# Reading a minibinder's interface with a Mor transcription activator family protein

The starting design is a 92-residue minibinder that lays two helices against a Mor transcription activator family protein.

Target sequence: MTLDKLTMEQLHGSQLEIAEVIGIEAYRKLVASYGGSSIYISKADSVMNGLRDAEIFRRFDGSNYLELAHAFNLAENTIRDIIYRQSTDREAHQMTFF

Starting binder: GWSPAERRENRQMALRYAEMLEHIMQIFREGHPENTKSLAREERRLKREGASGAEVEAVRAQIPRAATLFKRFMRDFRRRLRGARALARALG

Folding the sequences together gives this model.
């Protein structure tokens, strides 16, 4: 209904960039499929990264960085950063309660 | 620590995200070439109608910009898709 009247002039930021790539008609199709959801691509991606990081931390045994990098299709440095952040978050959270 | 049911739900969430990414990528693969054709037609139309050089260039410049953005979007989508699939496997 209102989607068939959507024009380029109403778009800004990343919405405009997407429409610049695929055109307004394909953009309307994208919005029809996903624009009515309360979950944006960036929010869904953030949730997925949170789940990924929690599972990585659960599997970490103190040394299995390369195994985790392969299992999750991430660079080893990314695995190390995730584990560091998870450890820091747990330490900060614990200190907050002391 | 997730329960078995929670792990199954999170795995399904990762799979649904992967399906969404695949569908978005298909919309891009279909839409981008058609948009490029449309911009090329608009450029030719403006030239035929005697539009200013600035008006013609504004349309023409959108073509290489769209191609650059397309490559960046598709690279980002592929990365996210690989991540979602890896997560689903890890939770299976």
């Amino acid at each position: 209904m209102t989607l068939d009247k959507l024009t380029m002039e109403q778009l800004h930021g990343s919405q405009l960039e997407i429409a610049e790539v695929i055109g307004i008609e394909a953009y309307r199709k994208l919005v029809a499929s996903y624009g009515g959801s309360s979950i944006y691509i960036s929010k869904a991606d953030s949730v997925m990264n949170g789940l990924r990081d929690a599972e990585i931390f659960r599997r970490f045994d103190g040394s299995n960085y390369l195994e985790l990098a392969h299992a999750f299709n991430l660079a080893e440095n990314t695995i190390r950063d995730i584990i560091y952040r998870q450890s820091t978050d747990r330490e900060a959270h614990q200190m907050t309660f002391f | 620590g997730w329960s078995p049911a929670e792990r199954r739900e999170n795995r399904q969430m990762a799979l649904r995200y992967a399906e969404m990414l695949e569908h978005i990528m298909q919309i891009f693969r279909e839409g981008h070439p058609e948009n490029t054709k449309s911009l090329a037609r608009e450029e030719r139309r403006l030239k035929r109608e005697g539009a200013s050089g600035a008006e013609v260039e504004a349309v023409r410049a959108q073509i290489p910009r769209a191609a650059t953005l397309f490559k960046r979007f598709m690279r980002d989508f592929r990365r996210r898709l690989r991540g979602a699939r890896a997560l689903a496997r890890a939770l299976g």

Helix 1 runs from the target's L51 and M48, past Y34, to V21, and helix 2 returns from V21 toward the target's F72. Every structure and change in binding here comes from computation, not experiment. Each variant is compared with its parent, the best design so far.

## 1. F28E+E30Q

The binder's F28 rests on the target's I18, V21 and I22, while its E30 grazes target K29. Is F28E+E30Q good or bad for binding?

Bad: predicted binding falls sharply, and no reliable bound arrangement emerges. The likely cause is a charge forced against a hydrophobic patch, though E30Q is not tested separately.

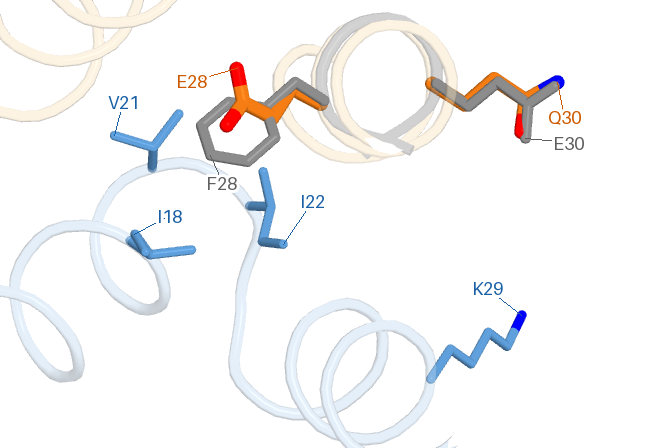
F28E+E30Q near target I18, V21, I22 and K29, with old side chains gray, new ones orange and target residues blue. Each close-up shows one of several predicted models, with close polar atoms joined by dashes; some don't hold up in repeat predictions, and the text doesn't count them.

## 2. L69M+F73S

In helix 2, L69 and F73 both touch the target's E17 and V21, and F73 also meets I18. Does L69M+F73S at least match the parent?

Yes, it is predicted to match it. M69 keeps V21, while S73 has no lasting contact. The ring at 73 seems dispensable, perhaps because the binder's F28 covers the same patch.

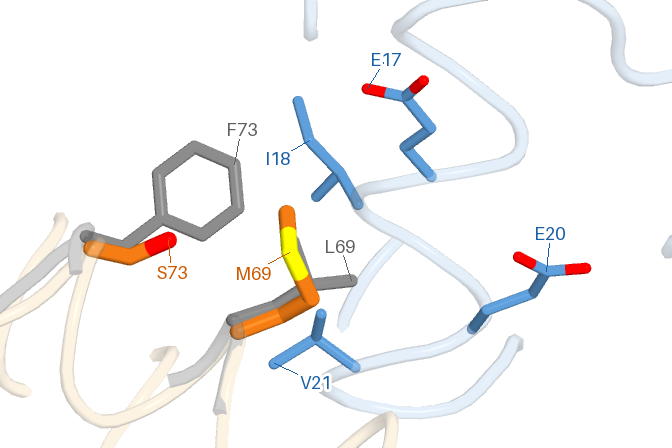
L69M+F73S beside target E17, I18, E20 and V21.

## 3. R7H+M20Q

The binder's R7 forms a salt bridge with target E55, close to the positive R58 and R59; its M20 leans on target Y34. Does R7H+M20Q leave binding unchanged?

Yes, in the prediction. H7 only brushes E55, and Q20 still meets Y34. Relief from charge repulsion may offset the lost bridge.

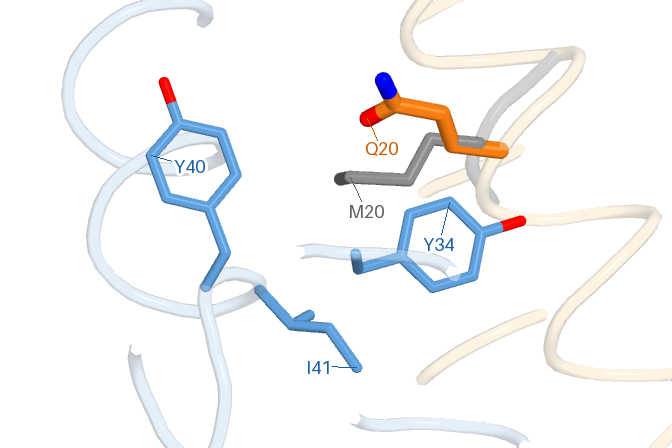
M20Q near target Y34, Y40 and I41.

## 4. N10F+Y17F

In helix 1, N10 touches target L51, and Y17 lies against target A44, D45 and M48, hydrogen-bonding to D45. How does N10F+Y17F look?

Unremarkable, with computed binding about level. Both rings keep the old neighbours, but the hydrogen bond disappears, suggesting it contributes little.

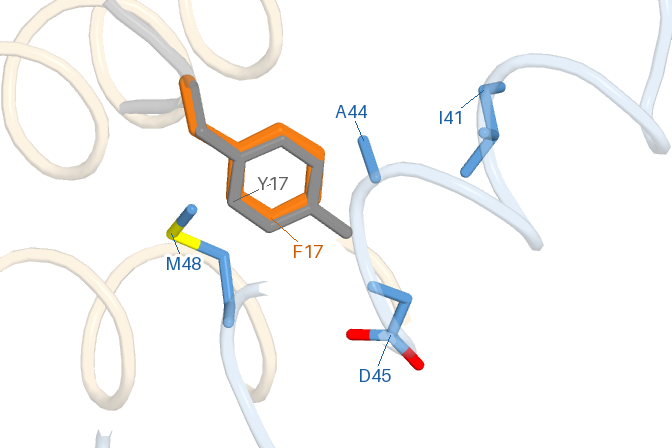
Y17F against target I41, A44, D45 and M48.

## 5. N10Y+Y17A

The parent still has N10 on target L51 and Y17 on target A44, D45 and M48. Is N10Y+Y17A worth making?

Not for binding; no change is expected. Y10 meets L51, and A17 retains only M48. Either the ring at 17 matters little here, or Y10 compensates for it.

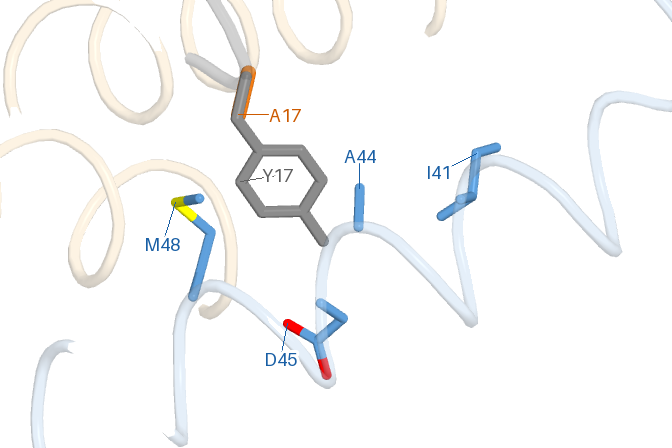
Y17A with target I41, A44, D45 and M48.

## 6. Y17W+N35F

The binder's Y17 hydrogen-bonds to target D45, and its N35 to the backbone of target E20 and V21. Does Y17W+N35F help or hurt?

Neither, by prediction. W17 reaches the target's I41 but leaves D45, and F35 covers E20 through G23. Added hydrophobic surface may balance the lost hydrogen bonds and nearby packing.

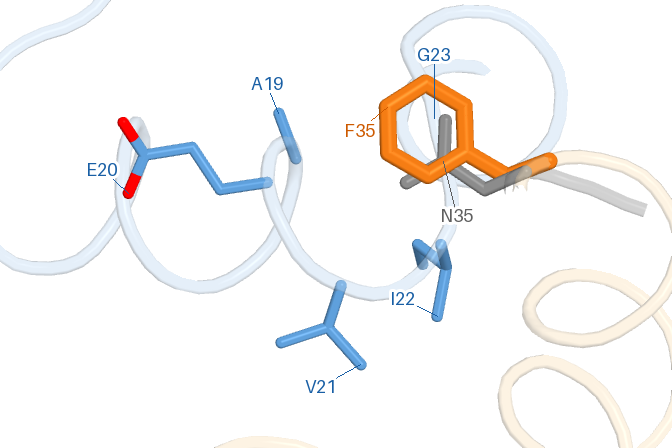
N35F beside target A19, E20, V21, I22 and G23.

## 7. F28L+H32F

The binder's F28 sits on target I18, V21 and I22, and its H32 hydrogen-bonds to V21's backbone. Does F28L+H32F meet the parent's standard?

Yes, modelled binding is comparable. L28 only skims the patch, while F32 rests on V21. Set beside variant 1, this suggests that position 28 tolerates a smaller hydrophobic residue better than a charge.

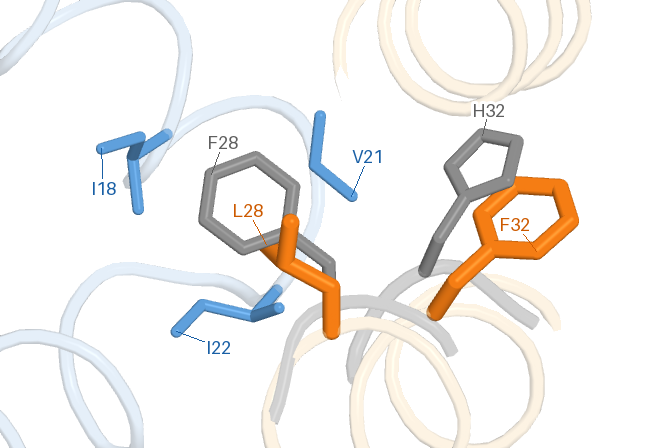
F28L+H32F at target I18, V21 and I22.

## 8. I24Y+L69Q

In helix 1, I24 nestles among the target's L30, Y34 and I41; in helix 2, L69 touches target E17 and V21. Does binding stay the same with I24Y+L69Q?

No, predicted binding rises, and this becomes the parent. Y24 keeps the same neighbours, while Q69 hardly reaches V21 and the binder's R65 loses its salt bridge to target E20. The larger ring plausibly fills its hydrophobic site better, though both replacements may contribute.

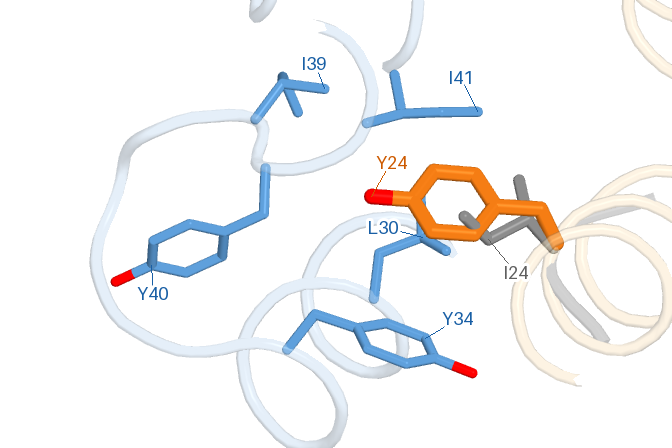
I24Y among target L30, Y34, I39, Y40 and I41.

## 9. N10Y+R80K

The binder's N10 contacts target L51, and its R80 forms a salt bridge with target D45. What are the prospects for N10Y+R80K?

Promising: computed binding improves, and both replacements carry forward. Y10 lies on L51, while K80 keeps the bridge and also touches target I41. Extra hydrophobic contact at either position could explain the gain.

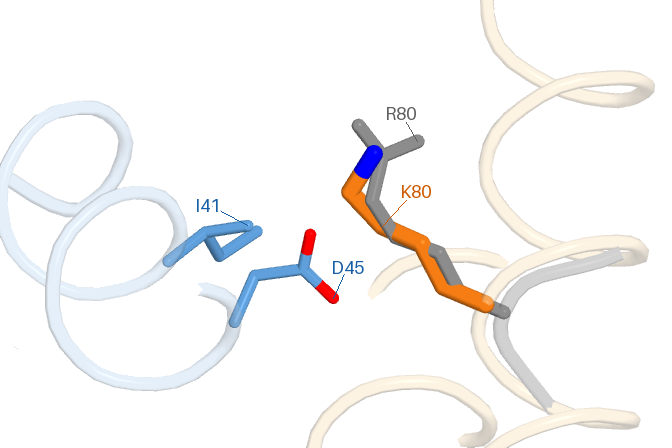
R80K beside target I41 and D45.

## 10. Y24I+L87F

The parent's Y24 contacts target L30, Y34 and I41, and its L87 contacts target M48, L51 and R52. Is Y24I+L87F worthwhile?

Probably not; binding is predicted to fall. I24 keeps its neighbours and F87 adds target F72, but the binder's W2, I27 and F28 lose some packing. A smaller residue at 24 or crowding at 87 could be responsible.

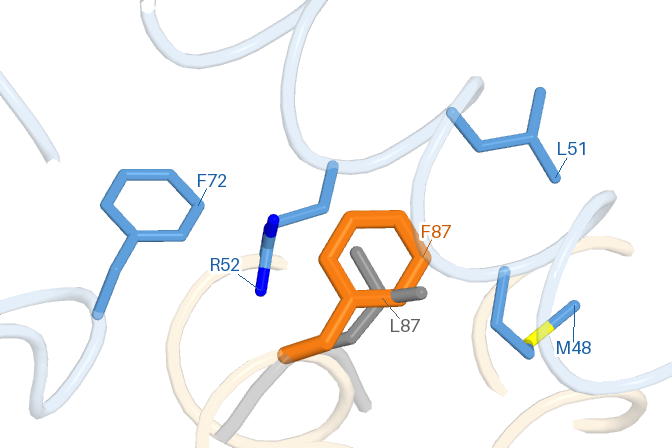
L87F against target M48, L51, R52 and F72.

## 11. F70L+F73Y

The binder's F70 and F73 share target V21, with F73 also on E17 and I18. Is F70L+F73Y good or bad for binding?

Neither, as modelled. L70 keeps V21, and Y73 adds a hydrogen bond to E17, while the binder's F28 and N35 lose packing on V21. The new bond may do little more than replace one to water.

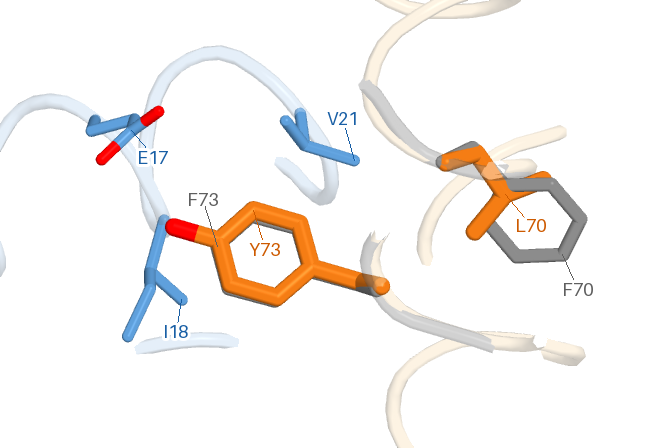
F70L+F73Y near target E17, I18 and V21.

## 12. Y24F+R72Y

In the parent, Y24 sits among target L30, Y34 and I41, and R72 forms a salt bridge with target E17. Is Y24F+R72Y at least as good?

No, its predicted binding falls short. F24 keeps the same neighbours, but Y72 finds no stable partner. The lost bridge is a likely cause, although the missing hydroxyl at 24 may also matter.

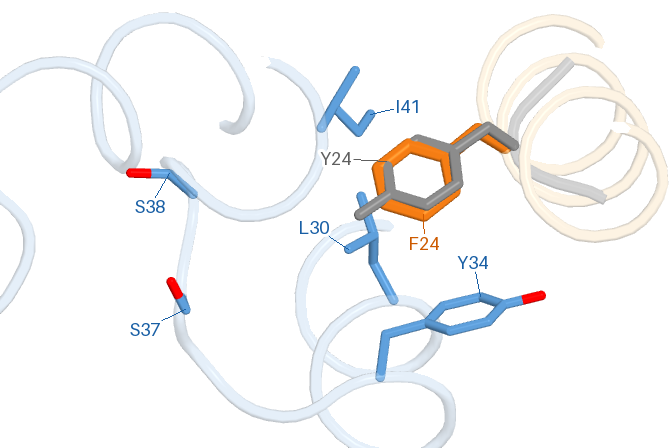
Y24F with target L30, Y34, S37, S38 and I41.

## 13. Y10M+R72M

The binder's Y10 covers target L51, and its R72 pairs with target E17. Does Y10M+R72M leave binding unchanged?

No, it is expected to drop. M10 still touches L51, but M72 has no persistent contact. Both variants that remove R72 lose ground, which points toward the salt bridge without isolating it.

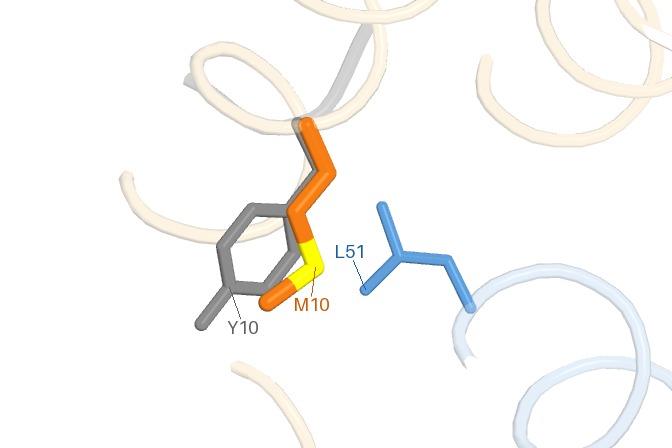
Y10M beside target L51.

## 14. Y17F+A86I

The binder's Y17 lies on target A44, D45 and M48, hydrogen-bonding to D45; its A86 touches target F72. How does Y17F+A86I look?

Promising: a gain is predicted, making this the parent. F17 gives up the hydrogen bond and adds target I41, while the larger I86 extends to target N73. Y17F brought no gain in variant 4, so I86 may be responsible, but the surrounding sequence differs too.

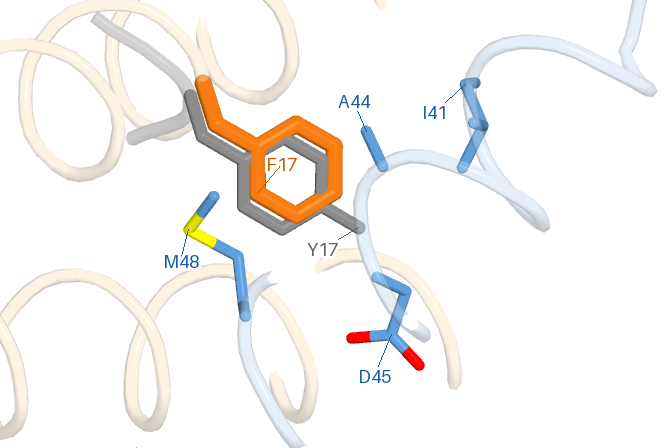
Y17F alongside target I41, A44, D45 and M48.

## 15. Y24I+K80R

The parent's Y24 meets target L30, Y34 and I41, and its K80 lies against target I41 and D45. Is Y24I+K80R worth making?

Probably not; weaker binding is expected. R80 forms a salt bridge with D45, but I24 loses I41, and the binder's M13 and F17 shed contacts. Looser packing along helix 1 may outweigh the bridge.

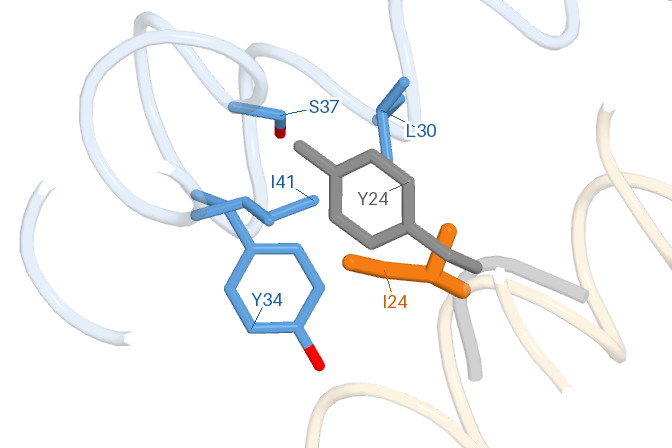
Y24I near target L30, Y34, S37 and I41.

## 16. F17Y+Y24I

The binder's F17 spans target I41, A44, D45 and M48, and its Y24 touches target L30, Y34 and I41. Does F17Y+Y24I help or hurt?

It hurts predicted binding. Y17 regains the hydrogen bond to D45 but leaves I41, while I24 keeps its neighbours. Every return to I24 accompanies a decline, suggesting that this site prefers the larger tyrosine.

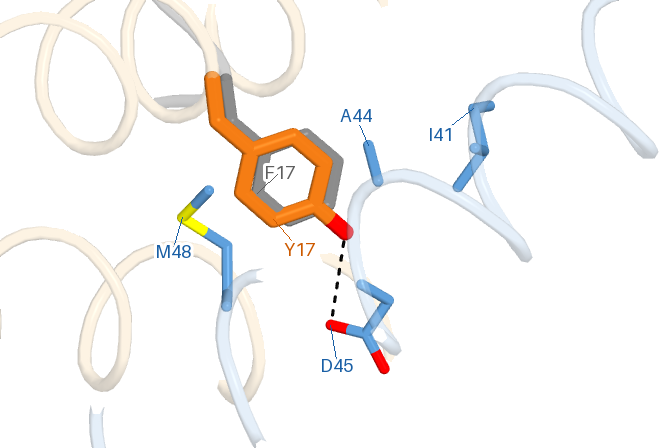
F17Y with target I41, A44, D45 and M48.

## What this target wants

The best design is variant 14, carrying N10Y+Y17F+I24Y+L69Q+R80K+A86I. It is predicted to bind far better than the start, with a confidently modelled interface.

Final binder: GWSPAERREYRQMALRFAEMLEHYMQIFREGHPENTKSLAREERRLKREGASGAEVEAVRAQIPRAATQFKRFMRDFRRKLRGARILARALG

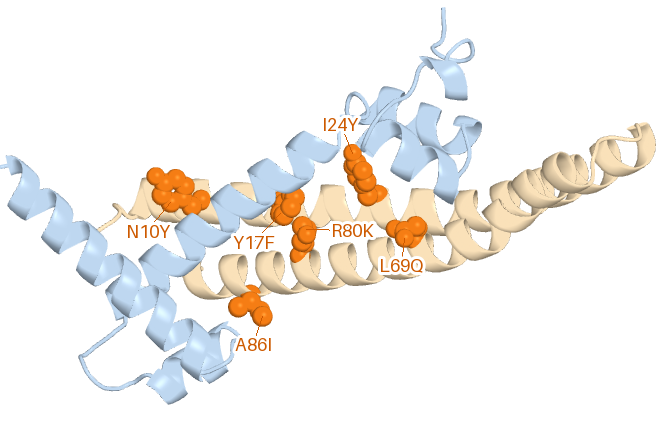
The final complex, with the target pale blue, the binder pale orange and side chains that differ from the start as orange spheres.

Although replacements always come in pairs, the predictions favor a hydrophobic face on helix 1. Tyrosine at 24, against the target's L30, Y34 and I41, has the most consistent support. Position 28 appears to need a nonpolar side chain for target I18, V21 and I22. More tentatively, tyrosine at 10 suits target L51, and phenylalanine at 17 suits the surface around target M48.

On helix 2, the predictions favor arginine at 72 opposite target E17, lysine at 80 by target I41 and D45, isoleucine at 86 on target F72, and leucine kept at 87. Binder positions 69, 70 and 73 appear tolerant. They argue against a negative charge at 28, a smaller residue at 24, losing the positive charge at 72, and assuming that an added hydrogen bond will strengthen binding.